The target is an RNA polymerase alpha subunit C-terminal domain-containing protein from Pedobacter.

Target sequence: MKKDFPEELMHLPLETLKLSPKLKAVAEMHGFFSLADIARLDTQELEKRMGFSLHLIYEYVNFMEENGLGKYVDPA

Starting nanobody, numbered sequentially rather than by an antibody scheme: EVQLVESGGGTVQPGGSLRLSCEVSGTISSNYGSGWDRQAPGKQRELVATISSGGRTNYADSVKGRFAISRDKDKNTVYLEMNNLKPEDTAVYYCDVFDNPSPFGEPNYSWGQGTQVTVSS

Here is the predicted structure of the unmutated complex.
Amino acid sequence: MKKDFPEELMHLPLETLKLSPKLKAVAEMHGFFSLADIARLDTQELEKRMGFSLHLIYEYVNFMEENGLGKYVDPA
Amino acid sequence: EVQLVESGGGTVQPGGSLRLSCEVSGTISSNYGSGWDRQAPGKQRELVATISSGGRTNYADSVKGRFAISRDKDKNTVYLEMNNLKPEDTAVYYCDVFDNPSPFGEPNYSWGQGTQVTVSS
């Protein structure tokens, strides 16, 4: 079942967001175009399977939380 | 400008404990992430513990289960409880903050001057 994210920010191309070039590059390597694509995985999967370093997860989680999207990070 | 002042470092024996503190002041939003980096002689700086702006914690595998990061928002202070310390934990520990107040603005990432932790028998 595909998650539905109503916020427009979740669907913007990652290249339009003020994220680090390294985070964008790693996401693009895995075919993630938007925050919605990343948010379908939990942070453990991002780290262990997708090569997100602790630093990149730190950046991603802070970005999500500071923009009111923290509810999509590792949802219960 | 943001000021970060670390304290609590020192010399302890293996198996010992220390609590590091990082007092955060200056111009910073109420919604910042924080973490602790460390740098041992001859090694690259590594991030070992983080607490996100929303309070989520994460740890490097090398310290998981031994270190605990926390934050006191009233005192604007970030803590690192370090337990069961090992010689390989010897390093300068730096507090950091990450503040990204807008999806289209530049993020702020700042470090303190560091506090020395030495674990020796």

All structures and outcomes here are computed predictions, and none has been confirmed by experiment.

What does Asn58Phe, in the binder's CDR2, do to the starting design?

Prediction: The mutant comes out ahead and becomes the baseline. Asn58 rests against target Leu54, whereas Phe58 lies against target Thr43, Ile57 and Val61. This largely nonpolar helical patch probably suits an aromatic ring better than a small polar amide.

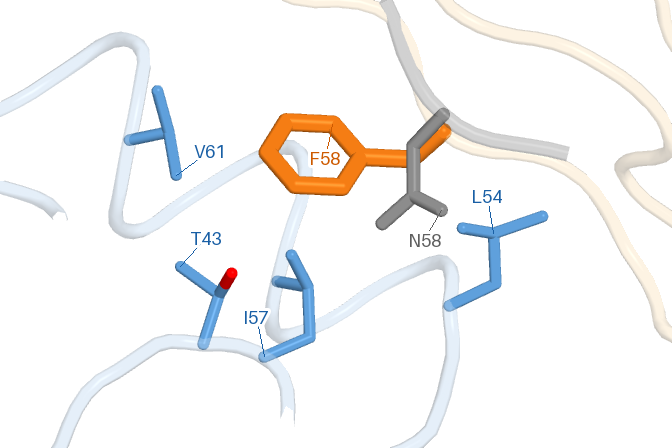
Asn58Phe beside target Thr43, Leu54, Ile57 and Val61, with the old side chain gray, the new one orange and target residues blue. In every panel, a dashed line is a polar contact in that particular model; the description keeps to bonds found in a majority of the models.

How does Arg56Lys, also in CDR2, compare with the baseline?

Prediction: The two finish about level, so Arg56 stays. Lysine keeps the salt bridge to target Glu65 and the packing against Val73, but gives up arginine's hydrogen bonds to the target backbone at Gly70 and Val73. Those bonds seem to matter little while the charge and long side chain remain.

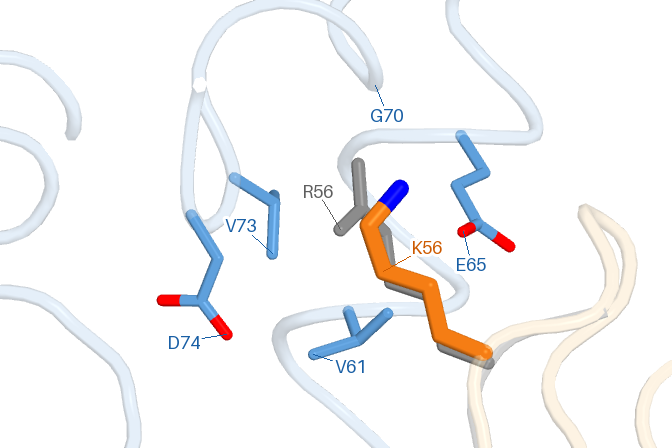
Arg56Lys with target Glu65, Gly70 and Val73.

What follows from Gly33Ala/Thr50Ser/Gly105Leu, an edit in each CDR?

Prediction: This mutant falls behind. Gly33 hydrogen-bonds through its backbone to target Tyr58 and Asn62, while Ala33 only presses against them, and binder Ser53 loses its backbone bond to Asn62. Ser50 still meets Tyr58, and position 105 still only grazes target Lys18. The added methyl at 33 may disturb a close fit, though no edit is isolated here.

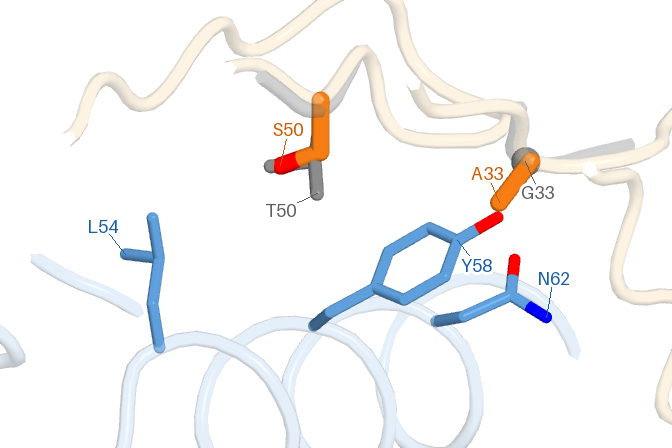
Gly33Ala and Thr50Ser with target Leu54, Tyr58 and Asn62.

How does Gly33Leu/Arg56Lys/Phe58Tyr, across CDR1 and CDR2, fare?

Prediction: It lands far behind, with no reliable binding arrangement from which to read contacts. Arg56Lys alone makes little difference, so suspicion falls on the other edits. Leucine may be too bulky where the binder's Gly33 backbone approaches target Tyr58 and Asn62, but Phe58Tyr cannot be excluded from this mutant alone.

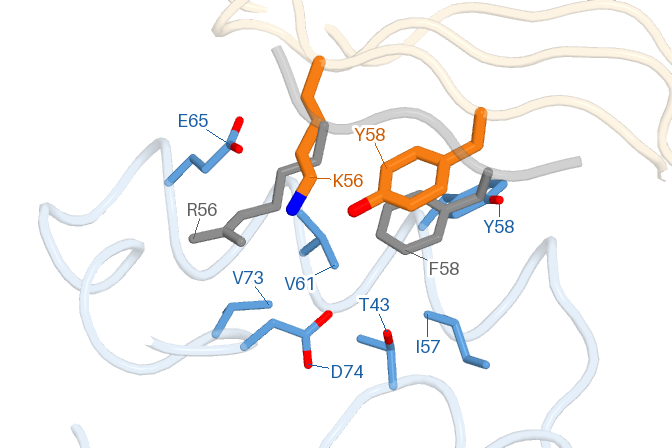
Phe58Tyr and Arg56Lys with target Thr43, Ile57, Val61, Glu65 and Val73.

What happens with Gly33Asp alone, in CDR1?

Prediction: The mutant comes out far behind, and its placement on the target is uncertain. Aspartate adds bulk and charge where glycine makes backbone hydrogen bonds to target Tyr58 and Asn62. Crowding is plausible, as is repulsion from nearby target Glu65 and Glu66.

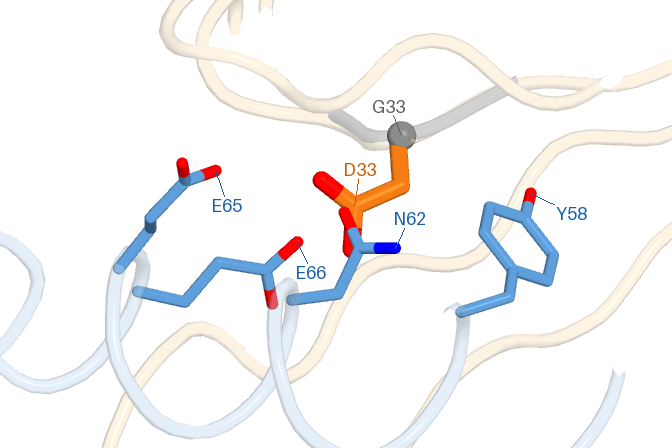
Gly33Asp laid onto the baseline's pose, with target Tyr58, Asn62, Glu65 and Glu66.

And what about Gly33Ser?

Prediction: It too trails by a wide margin, again without a dependable pose. Serine is small and neutral, so charge cannot be the whole explanation at this position. The binder probably needs glycine's lack of a side chain, or its backbone freedom, to nestle against target Tyr58 and Asn62.

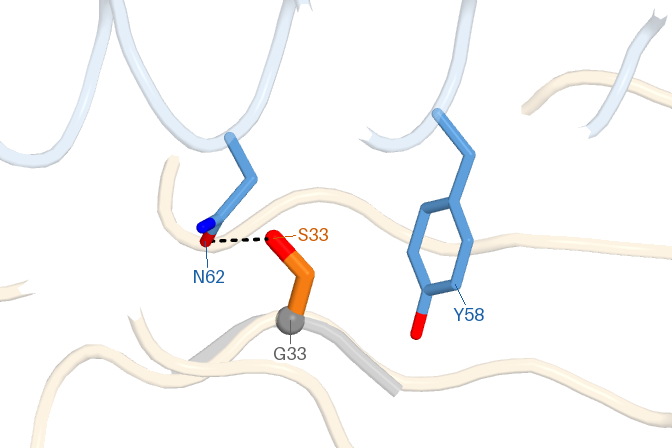
Gly33Ser with target Tyr58 and Asn62.

Where does Thr50Ser/Tyr59Arg/Pro103Val, in CDR2 and CDR3, place?

Prediction: It places far behind the baseline. Ser50 keeps its contact with target Tyr58, and binder position 59 only skims target Leu54 either way. Val103 retains proline's contact with target Leu9 and its backbone bond to Lys18, but lets go of Phe63 and Asn67. Binder Glu106 also loses its salt bridge to Lys18, although Asn100 gains a hydrogen bond there. A shifted CDR3 is a plausible cause, but the edits are not separated.

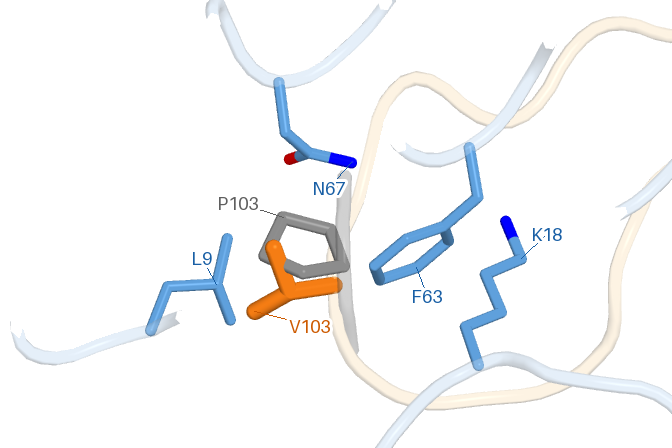
Pro103Val with target Leu9, Lys18, Phe63 and Asn67.

What is the effect of Phe98Gln/Gly105Ala, both in CDR3?

Prediction: The pair comes out ahead, and both edits enter the baseline. Gln98 lies against target Tyr58 and Asn62 just as phenylalanine does, and Ala105, like glycine, only brushes target Lys18. The contacts do not explain the gain. An amide might suit the partly polar surroundings, or alanine might steady the loop.

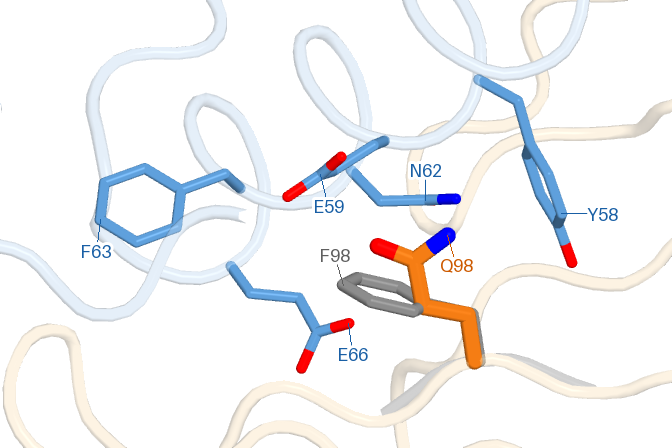
Phe98Gln with target Tyr58, Glu59, Asn62, Phe63 and Glu66.

What does Gln98Pro do at the same CDR3 site?

Prediction: It leaves the mutant behind. Proline hardly reaches target Tyr58 and no longer meets Asn62. Binder Tyr109 gains contact with Tyr58, but framework Leu47 loses it, and Asn100 loses its backbone hydrogen bond to target Glu66. Proline's short, backbone-locking ring probably both covers less of the helix and reshapes the loop.

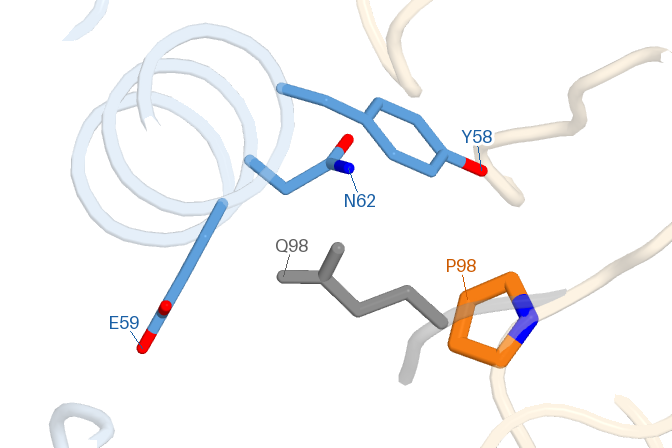
Gln98Pro with target Tyr58, Glu59 and Asn62.

How does CDR3 respond to Gln98Trp/Pro103Phe?

Prediction: The mutant comes out behind. Trp98 preserves the contacts with target Tyr58 and Asn62. Phe103, however, abandons proline's contacts with target Leu9, Phe63 and Asn67 and its backbone bond to Lys18, while binder Phe104 comes away from target Leu12 and Leu17. The losses cluster at the loop tip, which points to Pro103Phe without clearing Gln98Trp.

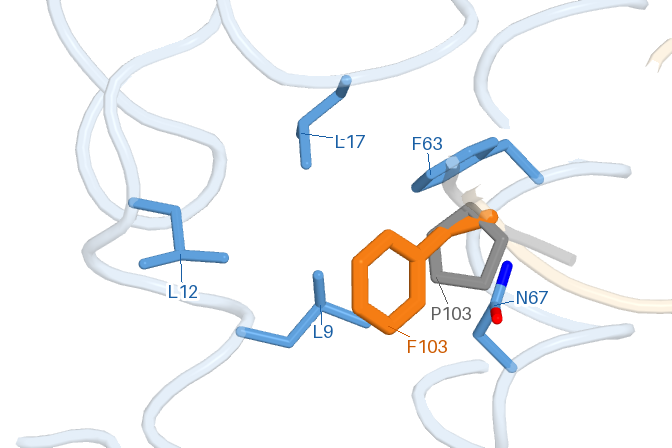
Pro103Phe with target Leu9, Leu12, Leu17, Phe63 and Asn67.

What comes of Thr50Trp, in CDR2?

Prediction: The result is far behind the baseline. Tryptophan keeps threonine's contact with target Tyr58 and also reaches Ile57, but binder Phe58 loses its own hold on Ile57. The large ring seems to compete with its neighbor for space. New contacts elsewhere, including a hydrogen bond from binder Asp37 to target His55, do not compensate.

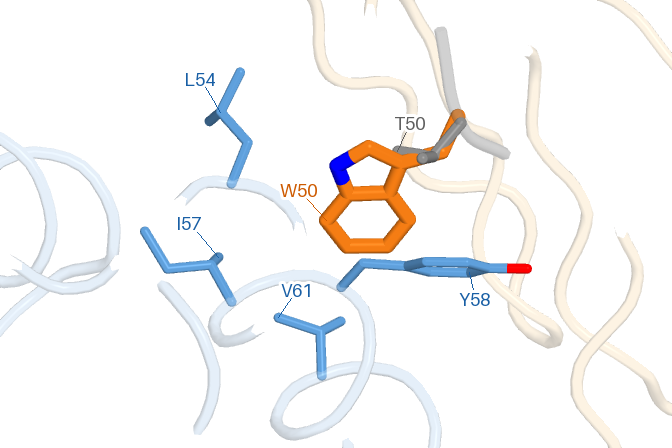
Thr50Trp with target Leu54, Ile57, Tyr58 and Val61.

How does Pro103Lys, at the tip of CDR3, fare?

Prediction: Lysine puts the mutant behind. Of proline's target partners, Leu9, Lys18, Phe63 and Asn67, it keeps only Phe63. Binder Phe104 again leaves target Leu12 and Leu17, and Asn100 loses its backbone bond to target Glu66. Since valine and phenylalanine also shed contacts here, proline's compact, rigid shape probably matters more than nonpolar character alone.

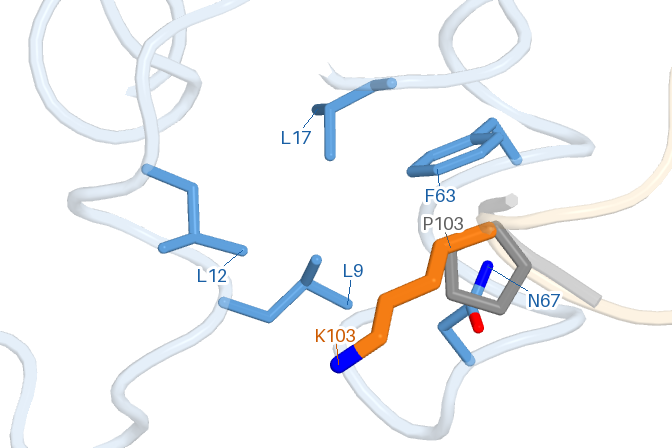
Pro103Lys with target Leu9, Leu12, Leu17, Phe63 and Asn67.

What does Phe58Trp/Tyr109Leu, in CDR2 and CDR3, bring?

Prediction: It drops the mutant far behind. Trp58 keeps target Val61 but loses Thr43 and Ile57, and binder Leu47 parts from target Tyr58. Tyr109 only grazes target Glu59, and leucine has no lasting contact at all. Tryptophan may be too large for the patch that phenylalanine fits, though losing Tyr109 could also unsettle CDR3.

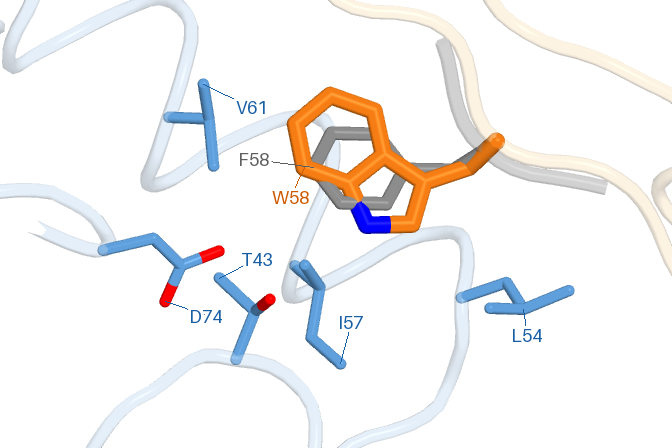
Phe58Trp with target Thr43, Leu54, Ile57 and Val61.

Where does Asn31Arg/Phe58Tyr, in CDR1 and CDR2, stand?

Prediction: It is roughly even with the baseline, and neither edit is kept. The new tyrosine covers target Thr43, Ile57 and Val61 as phenylalanine does, so its hydroxyl appears tolerated. Asn31 just skirts target Glu66, and arginine skirts Glu65 as well without forming a salt bridge. This makes Gly33Leu the likelier cause of the earlier Gly33Leu/Arg56Lys/Phe58Tyr setback.

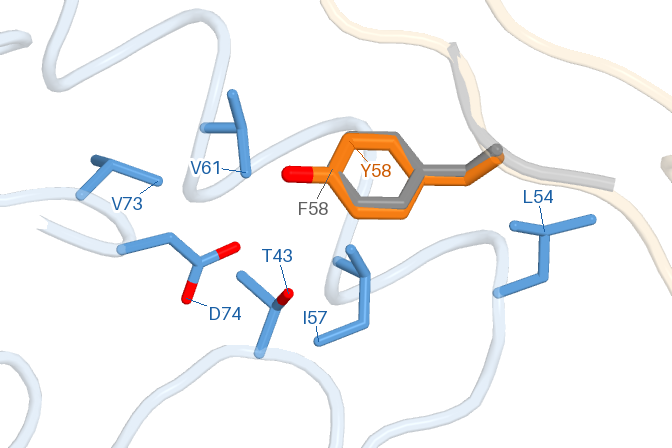
Phe58Tyr with target Thr43, Ile57 and Val61.

What is the outcome of Gln98Arg/Asp99Arg/Asn108His, all in CDR3?

Prediction: The mutant moves ahead, and all three edits join the baseline. Arg98 keeps glutamine's contacts with target Tyr58 and Asn62 and adds a salt bridge to Glu59. Asp99 sits near the like-charged target Glu66, whereas Arg99 forms a salt bridge with it. Position 108 makes no sustained target contact before or after. Matching the acidic helix face is a likely benefit, though no single edit can be credited.

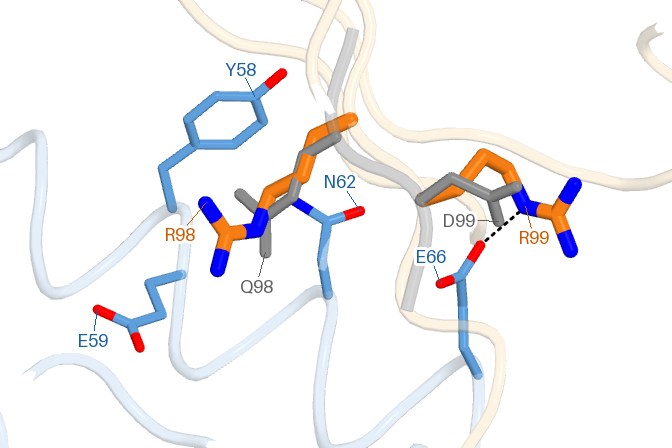
Gln98Arg and Asp99Arg with target Tyr58, Glu59, Asn62 and Glu66.

How does Phe58Thr/Pro103Gln, in CDR2 and CDR3, compare?

Prediction: It comes out far behind, with no trustworthy placement on the target. The edits remove both the ring covering target Thr43, Ile57 and Val61 and the proline seated against Leu9, Phe63 and Asn67. Weakening two separate anchors probably explains the result, but their shares are unknown.

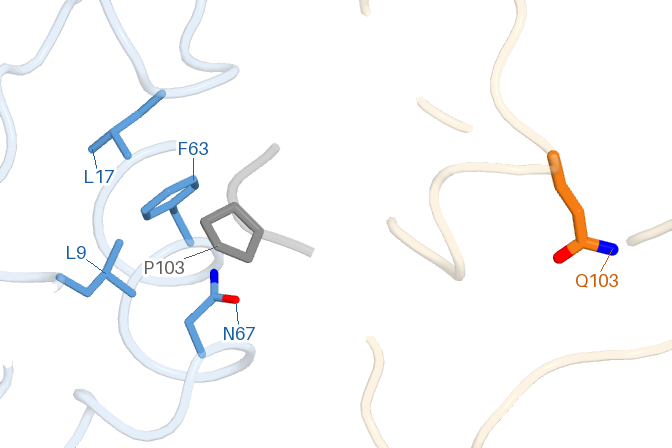
Pro103Gln laid onto the baseline's pose, with target Leu9, Leu17, Phe63 and Asn67.

What happens with Gly33Ala/Arg99Asp, in CDR1 and CDR3?

Prediction: The baseline stays ahead of this mutant. Ala33 again trades backbone hydrogen bonds to target Tyr58 and Asn62 for simple packing, and binder Arg98 slips off Tyr58. Asp99 loses the salt bridge and makes only marginal contact with target Glu66. Either edit could contribute, though the result fits the pattern of other Gly33 replacements.

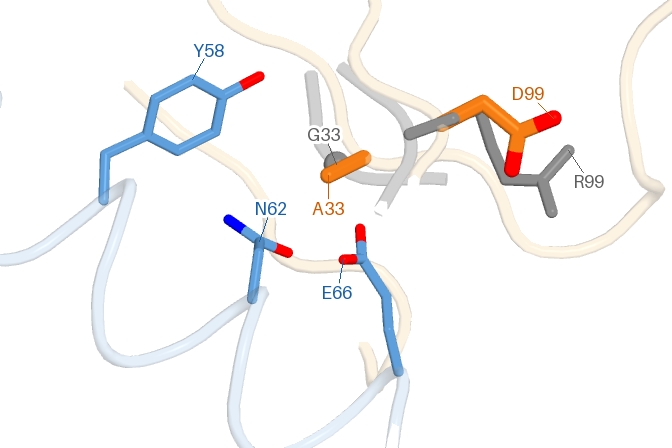
Gly33Ala and Arg99Asp with target Tyr58, Asn62 and Glu66.

What does Gly54Glu/Arg98Leu/Arg99Asp, in CDR2 and CDR3, do?

Prediction: It comes out about level, and the baseline is unchanged. Binder Glu54 keeps the backbone hydrogen bond to target Glu65 and adds packing there, despite their like charges. Leu98 still covers target Tyr58 and Asn62, but the salt bridges to Glu59 and Glu66 are gone, and Asp99 again faces a like charge. The contacts do not readily explain the tie. The new packing may compensate, or the salt bridges may matter less than they appear to.

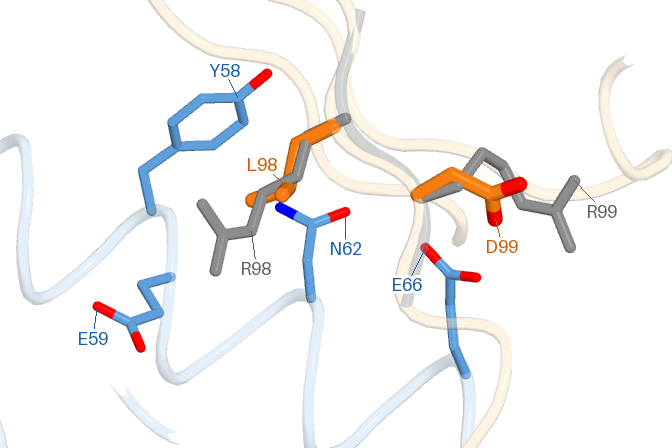
Arg98Leu and Arg99Asp with target Tyr58, Glu59, Asn62 and Glu66.

The best design overall carries Asn58Phe/Phe98Arg/Asp99Arg/Gly105Ala/Asn108His. It comes out far ahead of the start in the prediction, with a confidently modelled interface.

Final sequence: EVQLVESGGGTVQPGGSLRLSCEVSGTISSNYGSGWDRQAPGKQRELVATISSGGRTFYADSVKGRFAISRDKDKNTVYLEMNNLKPEDTAVYYCDVRRNPSPFAEPHYSWGQGTQVTVSS

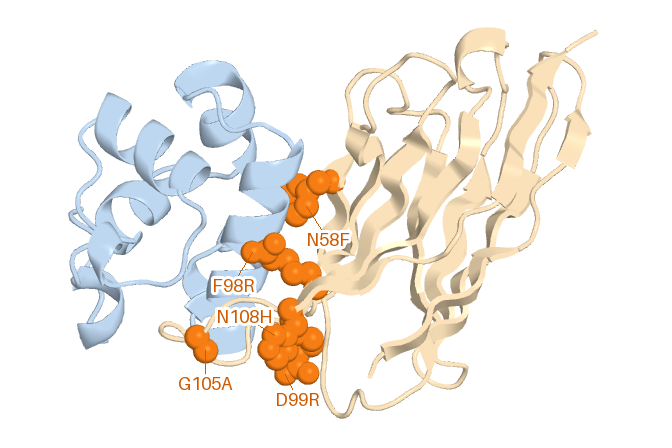
The final complex, with the target pale blue, the binder pale orange and the side chains that differ from the start as orange spheres.

The predictions favor a binder that fits closely along the target helix bearing Tyr58, Asn62, Glu65 and Glu66. Glycine at binder position 33 lets the backbone bond to Tyr58 and Asn62, while binder Ser34, Leu47, Thr50 and Asp96 surround Tyr58. Position 58 favors phenylalanine, with tyrosine apparently tolerated, over target Thr43, Ile57 and Val61. In CDR3, Pro103 meets target Leu9, Phe63 and Asn67 and seems to position Phe104 against Leu12 and Leu17.

Target Glu65 takes hydrogen bonds from binder residues 52 to 54 and a salt bridge from position 56, where arginine or lysine serves. Position 98 favors a side chain that reaches target Tyr58 and Asn62. Arginines at 98 and 99 pair with target Glu59 and Glu66, although a mutant lacking both keeps pace.

The predictions argue against replacing Gly33 or Pro103, against tryptophan at 50 and against proline at 98. Tryptophan and threonine at 58 also look unpromising, though each appears only alongside another edit.